Tuning an antibody against a phosphotransfer domain

The target is the histidine kinase phosphotransfer (Hpt) domain protein from Pirellulaceae: MDESQSPSHDWRAQLSGHAGDHKETLIAISDAFLEEVPMLIERIRKAAGSGDSRTLRTAAHTLKSCFRYVASDDDINAAAEVEKKADSPDQITQQQIDHLDQLAQKWCQRVGQLKAETAQSI

The starting binder is an antibody Fv: VH: EVQLVQSGAEVKKPGSSVKVSCKASGGTLSNYILSWVRQAPGQGLEWMGGISLNAEVTNYAQKFQGRVTITADESTSTAYMELSSLRSEDTAVYYCARHSNLSYYDGTSWGQGTLVTVSS VL: NFMLTQPHSVSESPGKTVTISCTRSSGSIGSSYVYWYQQRPGSAPTTVIYRNDKRPSGVPDRFSGSIDSSSNSASLTISGLKTEDEADYYCQSYDKYIPIYVFGGGTKLTVL

Here is the predicted structure of the unmutated complex.
Amino acid sequence: MDESQSPSHDWRAQLSGHAGDHKETLIAISDAFLEEVPMLIERIRKAAGSGDSRTLRTAAHTLKSCFRYVASDDDINAAAEVEKKADSPDQITQQQIDHLDQLAQKWCQRVGQLKAETAQSI
Amino acid sequence: EVQLVQSGAEVKKPGSSVKVSCKASGGTLSNYILSWVRQAPGQGLEWMGGISLNAEVTNYAQKFQGRVTITADESTSTAYMELSSLRSEDTAVYYCARHSNLSYYDGTSWGQGTLVTVSS
Amino acid sequence: NFMLTQPHSVSESPGKTVTISCTRSSGSIGSSYVYWYQQRPGSAPTTVIYRNDKRPSGVPDRFSGSIDSSSNSASLTISGLKTEDEADYYCQSYDKYIPIYVFGGGTKLTVL
Repeated sequence: MDESQSPSHDWRAQLSGHAGDHKETLIAISDAFLEEVPMLIERIRKAAGSGDSRTLRTAAHTLKSCFRYVASDDDINAAAEVEKKADSPDQITQQQIDHLDQLAQKWCQRVGQLKAETAQSI
Repeated sequence: EVQLVQSGAEVKKPGSSVKVSCKASGGTLSNYILSWVRQAPGQGLEWMGGISLNAEVTNYAQKFQGRVTITADESTSTAYMELSSLRSEDTAVYYCARHSNLSYYDGTSWGQGTLVTVSS
Repeated sequence: NFMLTQPHSVSESPGKTVTISCTRSSGSIGSSYVYWYQQRPGSAPTTVIYRNDKRPSGVPDRFSGSIDSSSNSASLTISGLKTEDEADYYCQSYDKYIPIYVFGGGTKLTVL
């Protein structure tokens, strides 16, 4: 039996759930996310341009795991598609990488806001 | 390529509010951060706050928290900044700026500025 | 929050080279991108450097940007100075952990 999917995504509840609703844990997860995700985008872009399949696969895999903390399936799948094509980096378009960069910026803005709100409530 | 066109100059009395608009043409506000930056006469640029439409996030500089409200209307590609409880030191040129950290963007696009004069 | 500190003014002769510094007070300068804006009197700012060291289309290659982790600073370097380079220059960065933007105090460049 398939469950119907909600048209809206409660990313705040998703991230808070991963933190076990502990405010200090949420801040720590948020800081790690904000540190790692921009570095992963730079790593993906460089590895795709140089044809470094191993680095590309590992960075895309890690980005996908970071996105699972907050993102909907569409955003997670965008990272997964780059991971799946890592052995054929010439099939990864500049537009796919730019799209991941856009998603990373969106999620970093959201995570940063939630972290700031959480820090103020302590 | 994008042009940011702001509303015209305003003269305001202390204690009142001002709302400045910023319309994007030849481009979009999606996937960008639209910031409001002010510049008092003879002074430097001061970031007031910004809005990300795709992220649904608005952030304010602490100095302006509680006095400034930044909103946007995606259907008209227009952002707004409202500053309340105006004082004479709020006299400044107010700029909107469309910014992105994305590697394929070639920098910030700026509006022409809106002079707001607060005088008793 | 952090501050970006720039010299208040610099001056140099046409044809020479000037460097404008932008020092970050806390956190690493390399943790976030740095942008540089030029502002002529009566005009809105325009971008001369984005993402540390990139030039927008139309900006001459005599404008360059760099990052120095040891001094925790960014620099704008203008070689072959021309009189039209006389303007105010601002650095700008952001805090990747708290989504705020920060401008340096600005530097008035005089070309004598």

The site is a helical surface where polar side chains, including Gln102, Gln109 and Arg110, lie alongside nonpolar ones such as Leu34. Numbering is sequential along each chain. Antibody residues are labelled heavy-chain or light-chain, and unlabelled residues belong to the target. Every structure and binding outcome here is computed, not measured. Each round mutates the template, the best design so far.

Round 1 combines heavy-chain p.Ser100Tyr + p.Leu102Lys with light-chain p.Tyr97Arg. The serine grazes Gln105, the leucine rests on Asp101 and Gln102, and the original tyrosine touches Asp31 and Leu34 while hydrogen-bonding to Glu35. For this variant, predicted affinity declines sharply. No reliable pose emerges, so the cause is unclear.

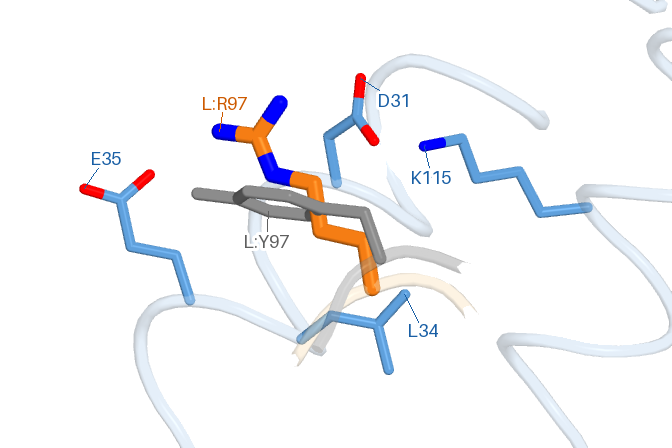
Light-chain p.Tyr97Arg near Asp31, Leu34 and Glu35, with the old side chain gray, the new one orange and target residues blue. The close-ups each come from a single predicted structure, whose polar contacts are dashed; the text follows the consensus of the predictions, so the two can differ.

Round 2 tries heavy-chain p.Val57Tyr + p.Asn101Pro. The valine, in CDR-H2, lies against Arg110 and Gln113, and the asparagine, in CDR-H3, brushes Gln105. This binder is predicted to fall far short of the template. It cannot be placed confidently; tyrosine may be too bulky, or proline may distort its loop.

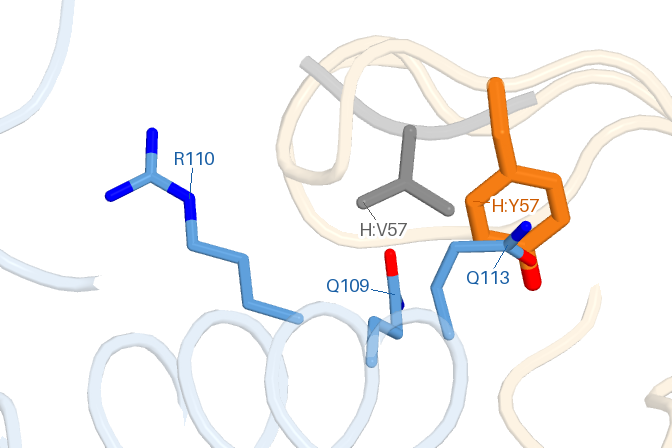
Heavy-chain p.Val57Tyr near Gln109, Arg110 and Gln113.

Round 3 pairs heavy-chain p.Val57Leu with light-chain p.Asp95Leu, replacing the same valine and a CDR-L3 aspartate with no lasting target contact. With these changes, predicted affinity rises, and both enter the template. Heavy-chain Leu57 keeps Arg110 and Gln113 and adds Gln109, while light-chain Leu95 stays off the target. Nearby, heavy-chain Asn59 gains a hydrogen bond to Gln113, and heavy-chain Asn54 trades its bond with Arg110 for one to the Gln102 backbone. Leucine's longer reach plausibly suits the carbon stems of these polar residues, though neither mutation is tested alone.

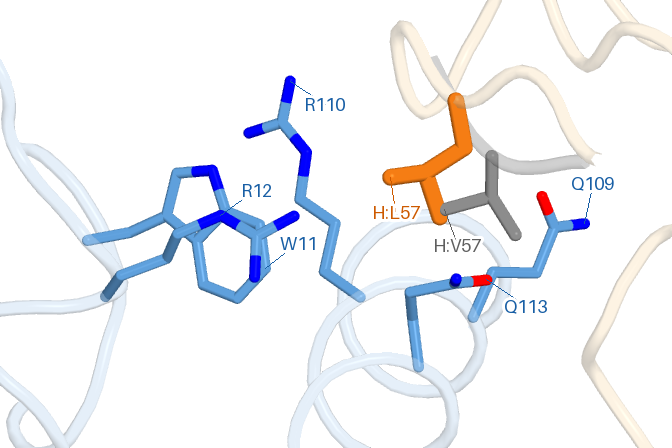
Heavy-chain p.Val57Leu near Trp11, Gln109, Arg110 and Gln113.

Round 4 makes heavy-chain p.Leu34Ile + p.Ser103Trp. The CDR-H1 leucine has no stable target contact, and the CDR-H3 serine hydrogen-bonds to Asp101. Modelled binding improves, and both mutations carry forward. The tryptophan keeps that bond and spreads across Pro38, Asp101, Ala104, Gln105 and Cys108, while heavy-chain Tyr104 gains its own bond to Asp101. The broad ring probably covers a partly nonpolar patch that serine leaves open. The isoleucine stays off the target but could help indirectly.

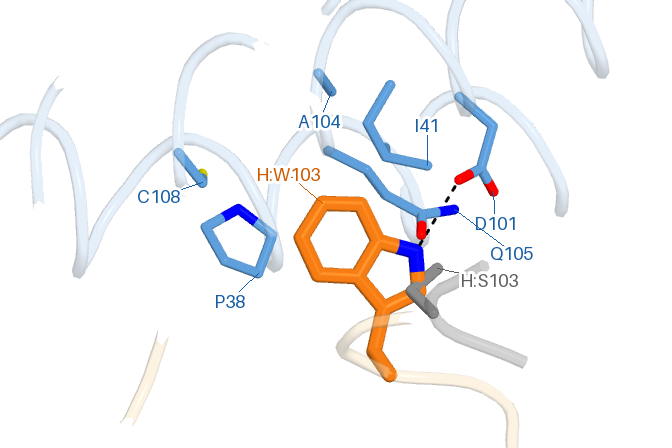
Heavy-chain p.Ser103Trp near Pro38, Asp101, Ala104 and Cys108.

Round 5 joins heavy-chain p.Leu102Trp to light-chain p.Tyr94Asp + p.Ile100Val. The leucine now leans on Gln105 and Gln109, and neither light-chain residue steadily touches the target. For this variant, computed affinity improves, making it the template. None of the new side chains holds a target contact, so the gain has no direct explanation. The neighbours do adjust: light-chain Tyr97 reaches Gln109, and heavy-chain Trp103 gains Ile41 while losing Cys108 and its hydrogen bond to Asp101.

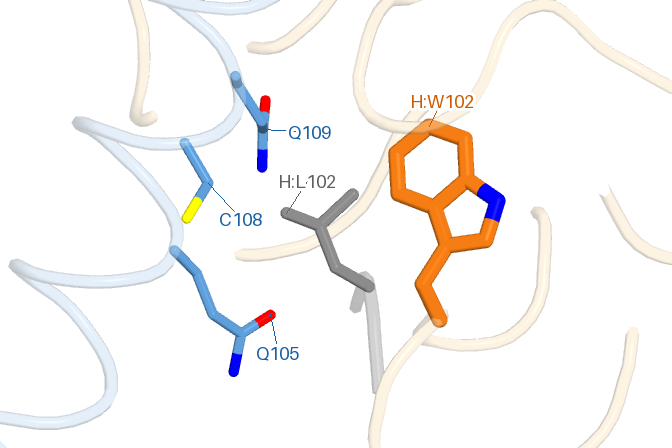
Heavy-chain p.Leu102Trp near Gln105, Cys108 and Gln109.

Round 6 tests heavy-chain p.Leu57Tyr + p.Trp103Leu. In the template, the leucine touches Trp11, Gln109, Arg110 and Gln113, and the tryptophan covers Pro38, Ile41, Asp101, Ala104 and Gln105. This binder is predicted to underperform the template badly. The tyrosine only skims the surface, the new leucine retains just Ile41 and Asp101, and heavy-chain Tyr104 loses its hydrogen bonds to Arg45 and Asp101. Shape seems to matter here beyond simple hydrophobicity.

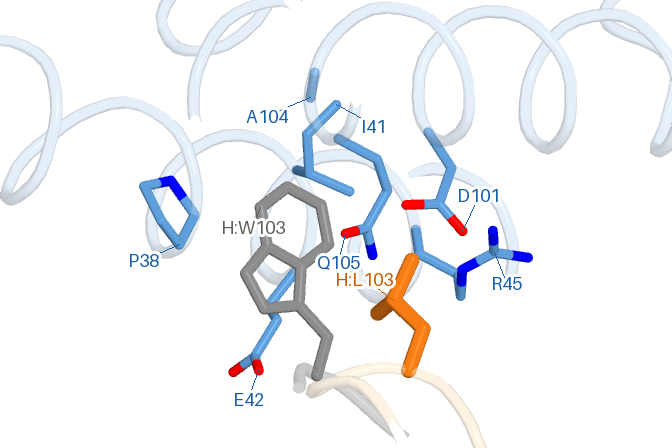
Heavy-chain p.Trp103Leu near Pro38, Ile41 and Asp101.

Round 7 brings heavy-chain p.Asn54Tyr + p.Leu57Val. The asparagine bonds to the Gln102 backbone and rests on Lys106, while the leucine sits between Trp11 and the Gln109 helix. So modified, the binder drops steeply in predicted affinity. There is no dependable pose to inspect, but losing both the backbone bond and leucine's reach could be responsible.

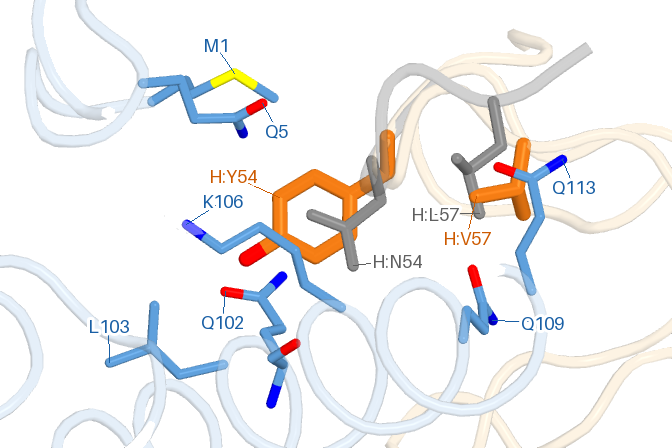
Heavy-chain p.Asn54Tyr + p.Leu57Val near Gln102, Lys106, Gln109 and Gln113.

Round 8 uses heavy-chain p.Asn31Arg + p.Leu57Val, changing that leucine again along with a CDR-H1 asparagine that hydrogen-bonds to Gln102. Predicted binding worsens. Arginine merely brushes Gln102 and Gln105, and valine keeps only Gln113. Arginine may be too long to reproduce the close polar contact, and valine too short to replace leucine.

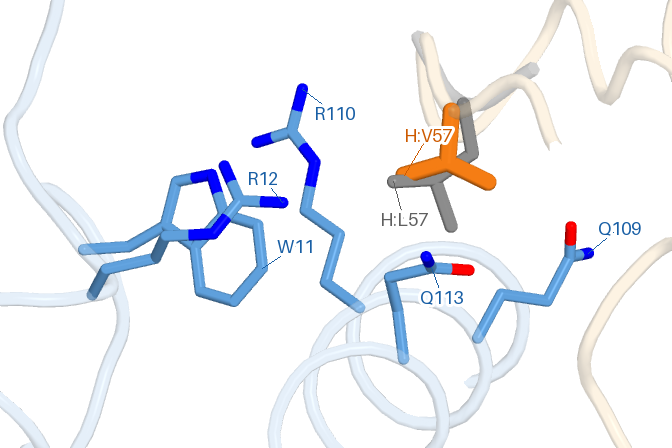
Heavy-chain p.Leu57Val near Trp11, Gln109, Arg110 and Gln113.

Round 9 applies heavy-chain p.Leu57Thr + p.Trp103Val to the leucine beside Trp11 and the tryptophan over Pro38 and Ile41. For this variant, expected affinity declines greatly. The pose shifts, threonine holds only Arg110 and Gln113, and valine scarcely reaches Ile41 and Asp101. Shrinking both side chains probably leaves too little packing to hold the antibody in place.

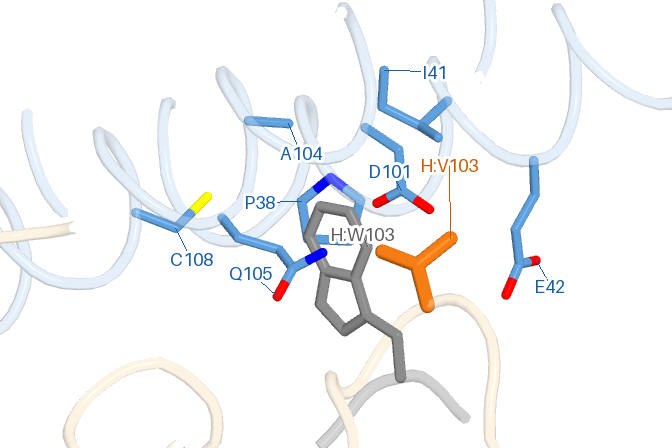
Heavy-chain p.Trp103Val near Pro38, Ile41 and Asp101.

Round 10 introduces heavy-chain p.Ala55Glu + p.Glu56Asp in CDR-H2. The alanine nestles against Gln109 and makes a backbone hydrogen bond to Arg110, which also forms a salt bridge with the existing glutamate. This binder trails the template widely in the predictions. Its pose is uncertain. Extra negative charge near an arginine sounds attractive, but glutamate may crowd alanine's space, and the shorter aspartate may miss the bridge.

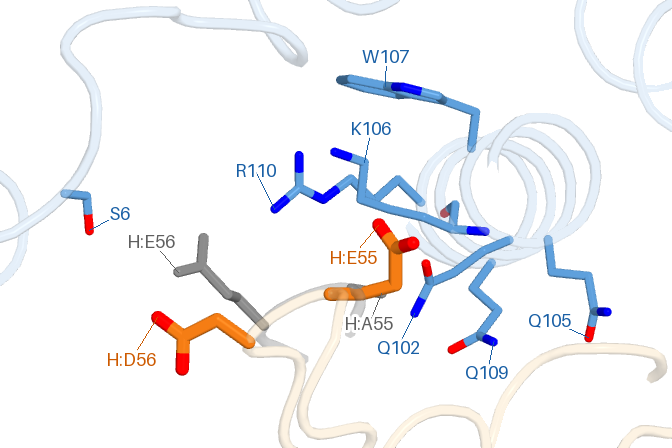
Heavy-chain p.Ala55Glu + p.Glu56Asp laid onto the template's pose, near Lys106, Gln109 and Arg110.

Round 11 combines heavy-chain p.Ile33Leu + p.Asn54Phe with light-chain p.Tyr97Gln. The isoleucine grazes Gln109, the asparagine bonds to the Gln102 backbone, and the tyrosine lies on Leu34, Cys108 and Gln109. These changes send computed affinity far down. Leucine still grazes Gln109, phenylalanine touches Gln102 and Lys106 without the hydrogen bond, and glutamine hardly meets the tyrosine's former partners. The lost bond and the lost aromatic packing may both contribute.

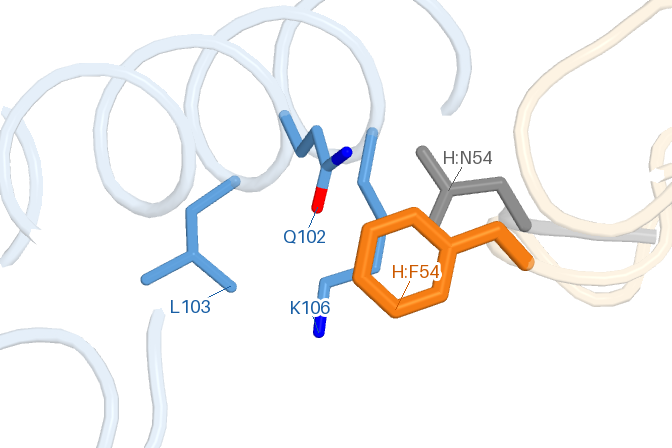
Heavy-chain p.Asn54Phe near Gln102, Leu103 and Lys106.

Round 12 tries heavy-chain p.Ser52Thr + p.Thr58Ile in CDR-H2. The serine hydrogen-bonds to Gln109, and the existing threonine has no persistent contact. Modelled binding worsens markedly. The new threonine touches Gln109 without bonding, isoleucine stays off the target, and heavy-chain Asn54 and heavy-chain Tyr104 lose their bonds to Gln102 and Arg45, respectively. Even an added methyl group may upset this polar network, although the isoleucine could also disturb the loop.

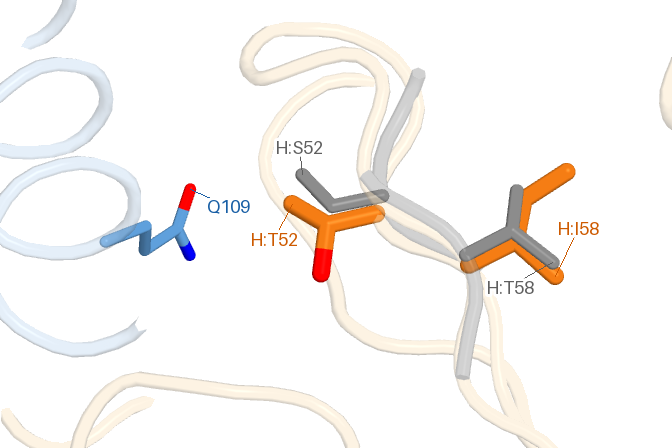
Heavy-chain p.Ser52Thr + p.Thr58Ile shown with Gln109.

Round 13 pairs heavy-chain p.Ile33Ala with light-chain p.Tyr97Arg. The isoleucine lightly touches Gln109, and the tyrosine covers Leu34, Cys108 and Gln109. For this variant, predicted affinity declines steeply. Alanine makes no lasting contact, and arginine retains only Leu34. A flexible, charged side chain is probably a poor substitute for a ring on this largely nonpolar patch.

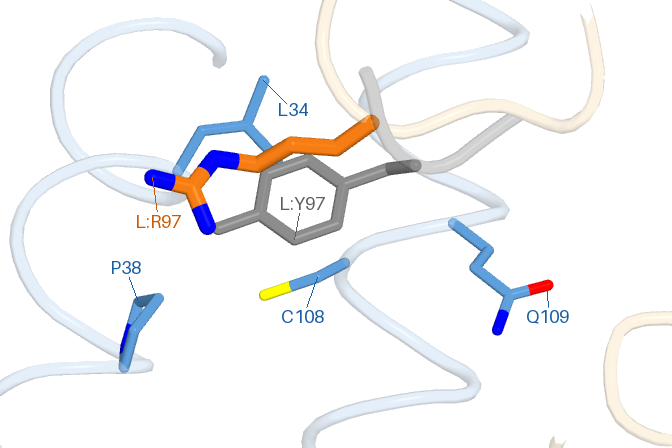
Light-chain p.Tyr97Arg near Leu34, Cys108 and Gln109.

Round 14 makes heavy-chain p.Ala55Gly + p.Leu57Ile + p.Tyr104Phe. The alanine and leucine sit against Gln109 and Arg110, the leucine also reaches Trp11 and Gln113, and the tyrosine bonds to Arg45 and Asp101. This binder is expected to be much weaker than the template. Glycine makes backbone bonds but gives up alanine's packing, isoleucine misses Trp11, and phenylalanine, lacking a hydroxyl, only brushes Asp101. Each conservative swap removes something, and the losses may add up.

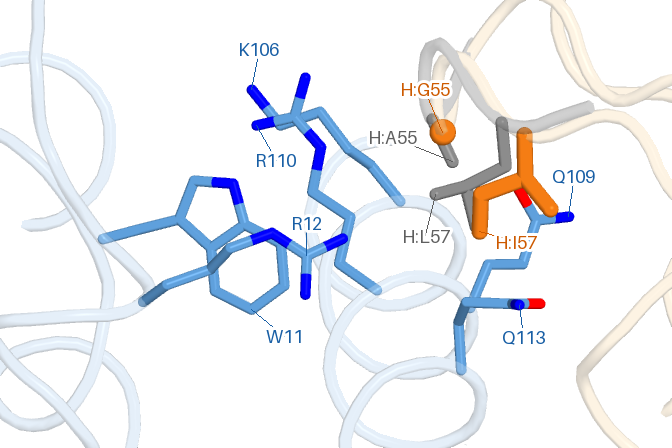
Heavy-chain p.Ala55Gly + p.Leu57Ile near Trp11, Gln109, Arg110 and Gln113.

Round 15 tests heavy-chain p.Ala55Leu + p.Trp103Ser, replacing the alanine against Gln109 and the tryptophan over Pro38, Ile41 and Ala104. Computed binding worsens greatly. No trustworthy pose results; leucine may crowd a tight spot while serine uncovers the tryptophan's patch.

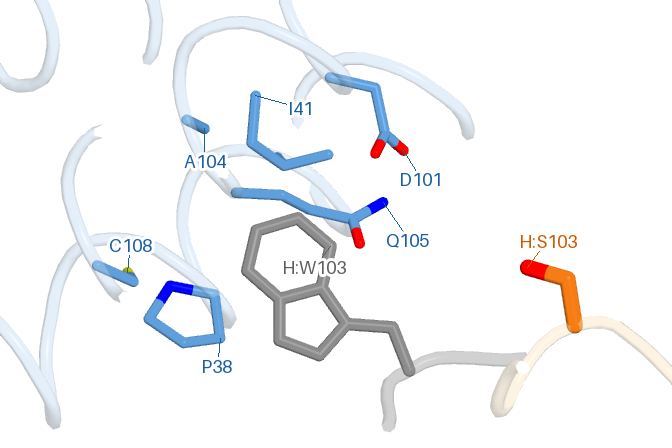
Heavy-chain p.Trp103Ser laid onto the template's pose, near Pro38, Ile41, Asp101 and Ala104.

The best design is the round 5 template, which has a confidently modelled interface and is predicted to bind far better than the start. It carries heavy-chain p.Leu34Ile + p.Val57Leu + p.Leu102Trp + p.Ser103Trp and light-chain p.Tyr94Asp + p.Asp95Leu + p.Ile100Val.

Its sequence is: VH: EVQLVQSGAEVKKPGSSVKVSCKASGGTLSNYIISWVRQAPGQGLEWMGGISLNAELTNYAQKFQGRVTITADESTSTAYMELSSLRSEDTAVYYCARHSNWWYYDGTSWGQGTLVTVSS VL: NFMLTQPHSVSESPGKTVTISCTRSSGSIGSSYVYWYQQRPGSAPTTVIYRNDKRPSGVPDRFSGSIDSSSNSASLTISGLKTEDEADYYCQSDLKYIPVYVFGGGTKLTVL

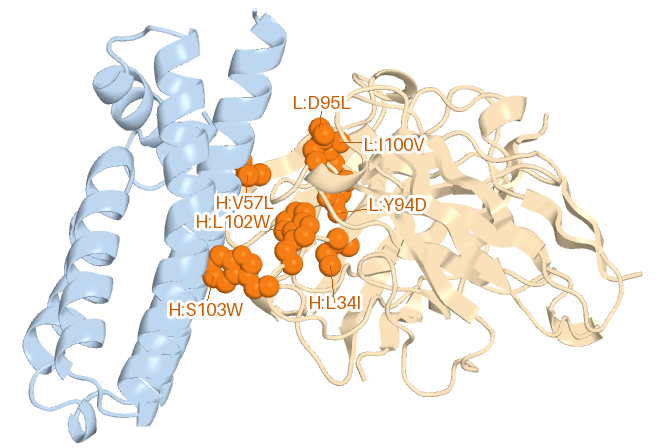
The final complex, with the target pale blue, the binder pale orange and side chains that differ from the start as orange spheres.

Against this target, the predictions favor well-fitted packing: a broad tryptophan at heavy-chain 103 over Pro38, Ile41 and Ala104, a leucine at heavy-chain 57 reaching Trp11 and Gln109, and a tyrosine at light-chain 97 against Leu34 and Cys108. Around these, they favor precise polar partners. Heavy-chain Asn31 and heavy-chain Asn54 bond to Gln102, heavy-chain Ser52 to Gln109, and heavy-chain Tyr104 to Arg45 and Asp101, while heavy-chain Glu56 pairs with Arg110 beside the small heavy-chain Ala55.

The predictions disfavor designs that shrink heavy-chain Trp103, reshape heavy-chain Leu57, strip the ring from light-chain Tyr97, add bulk at heavy-chain 52, 54 or 55, or remove those hydrogen-bonding groups. Because the mutations always come in combination, each single-position preference remains an inference.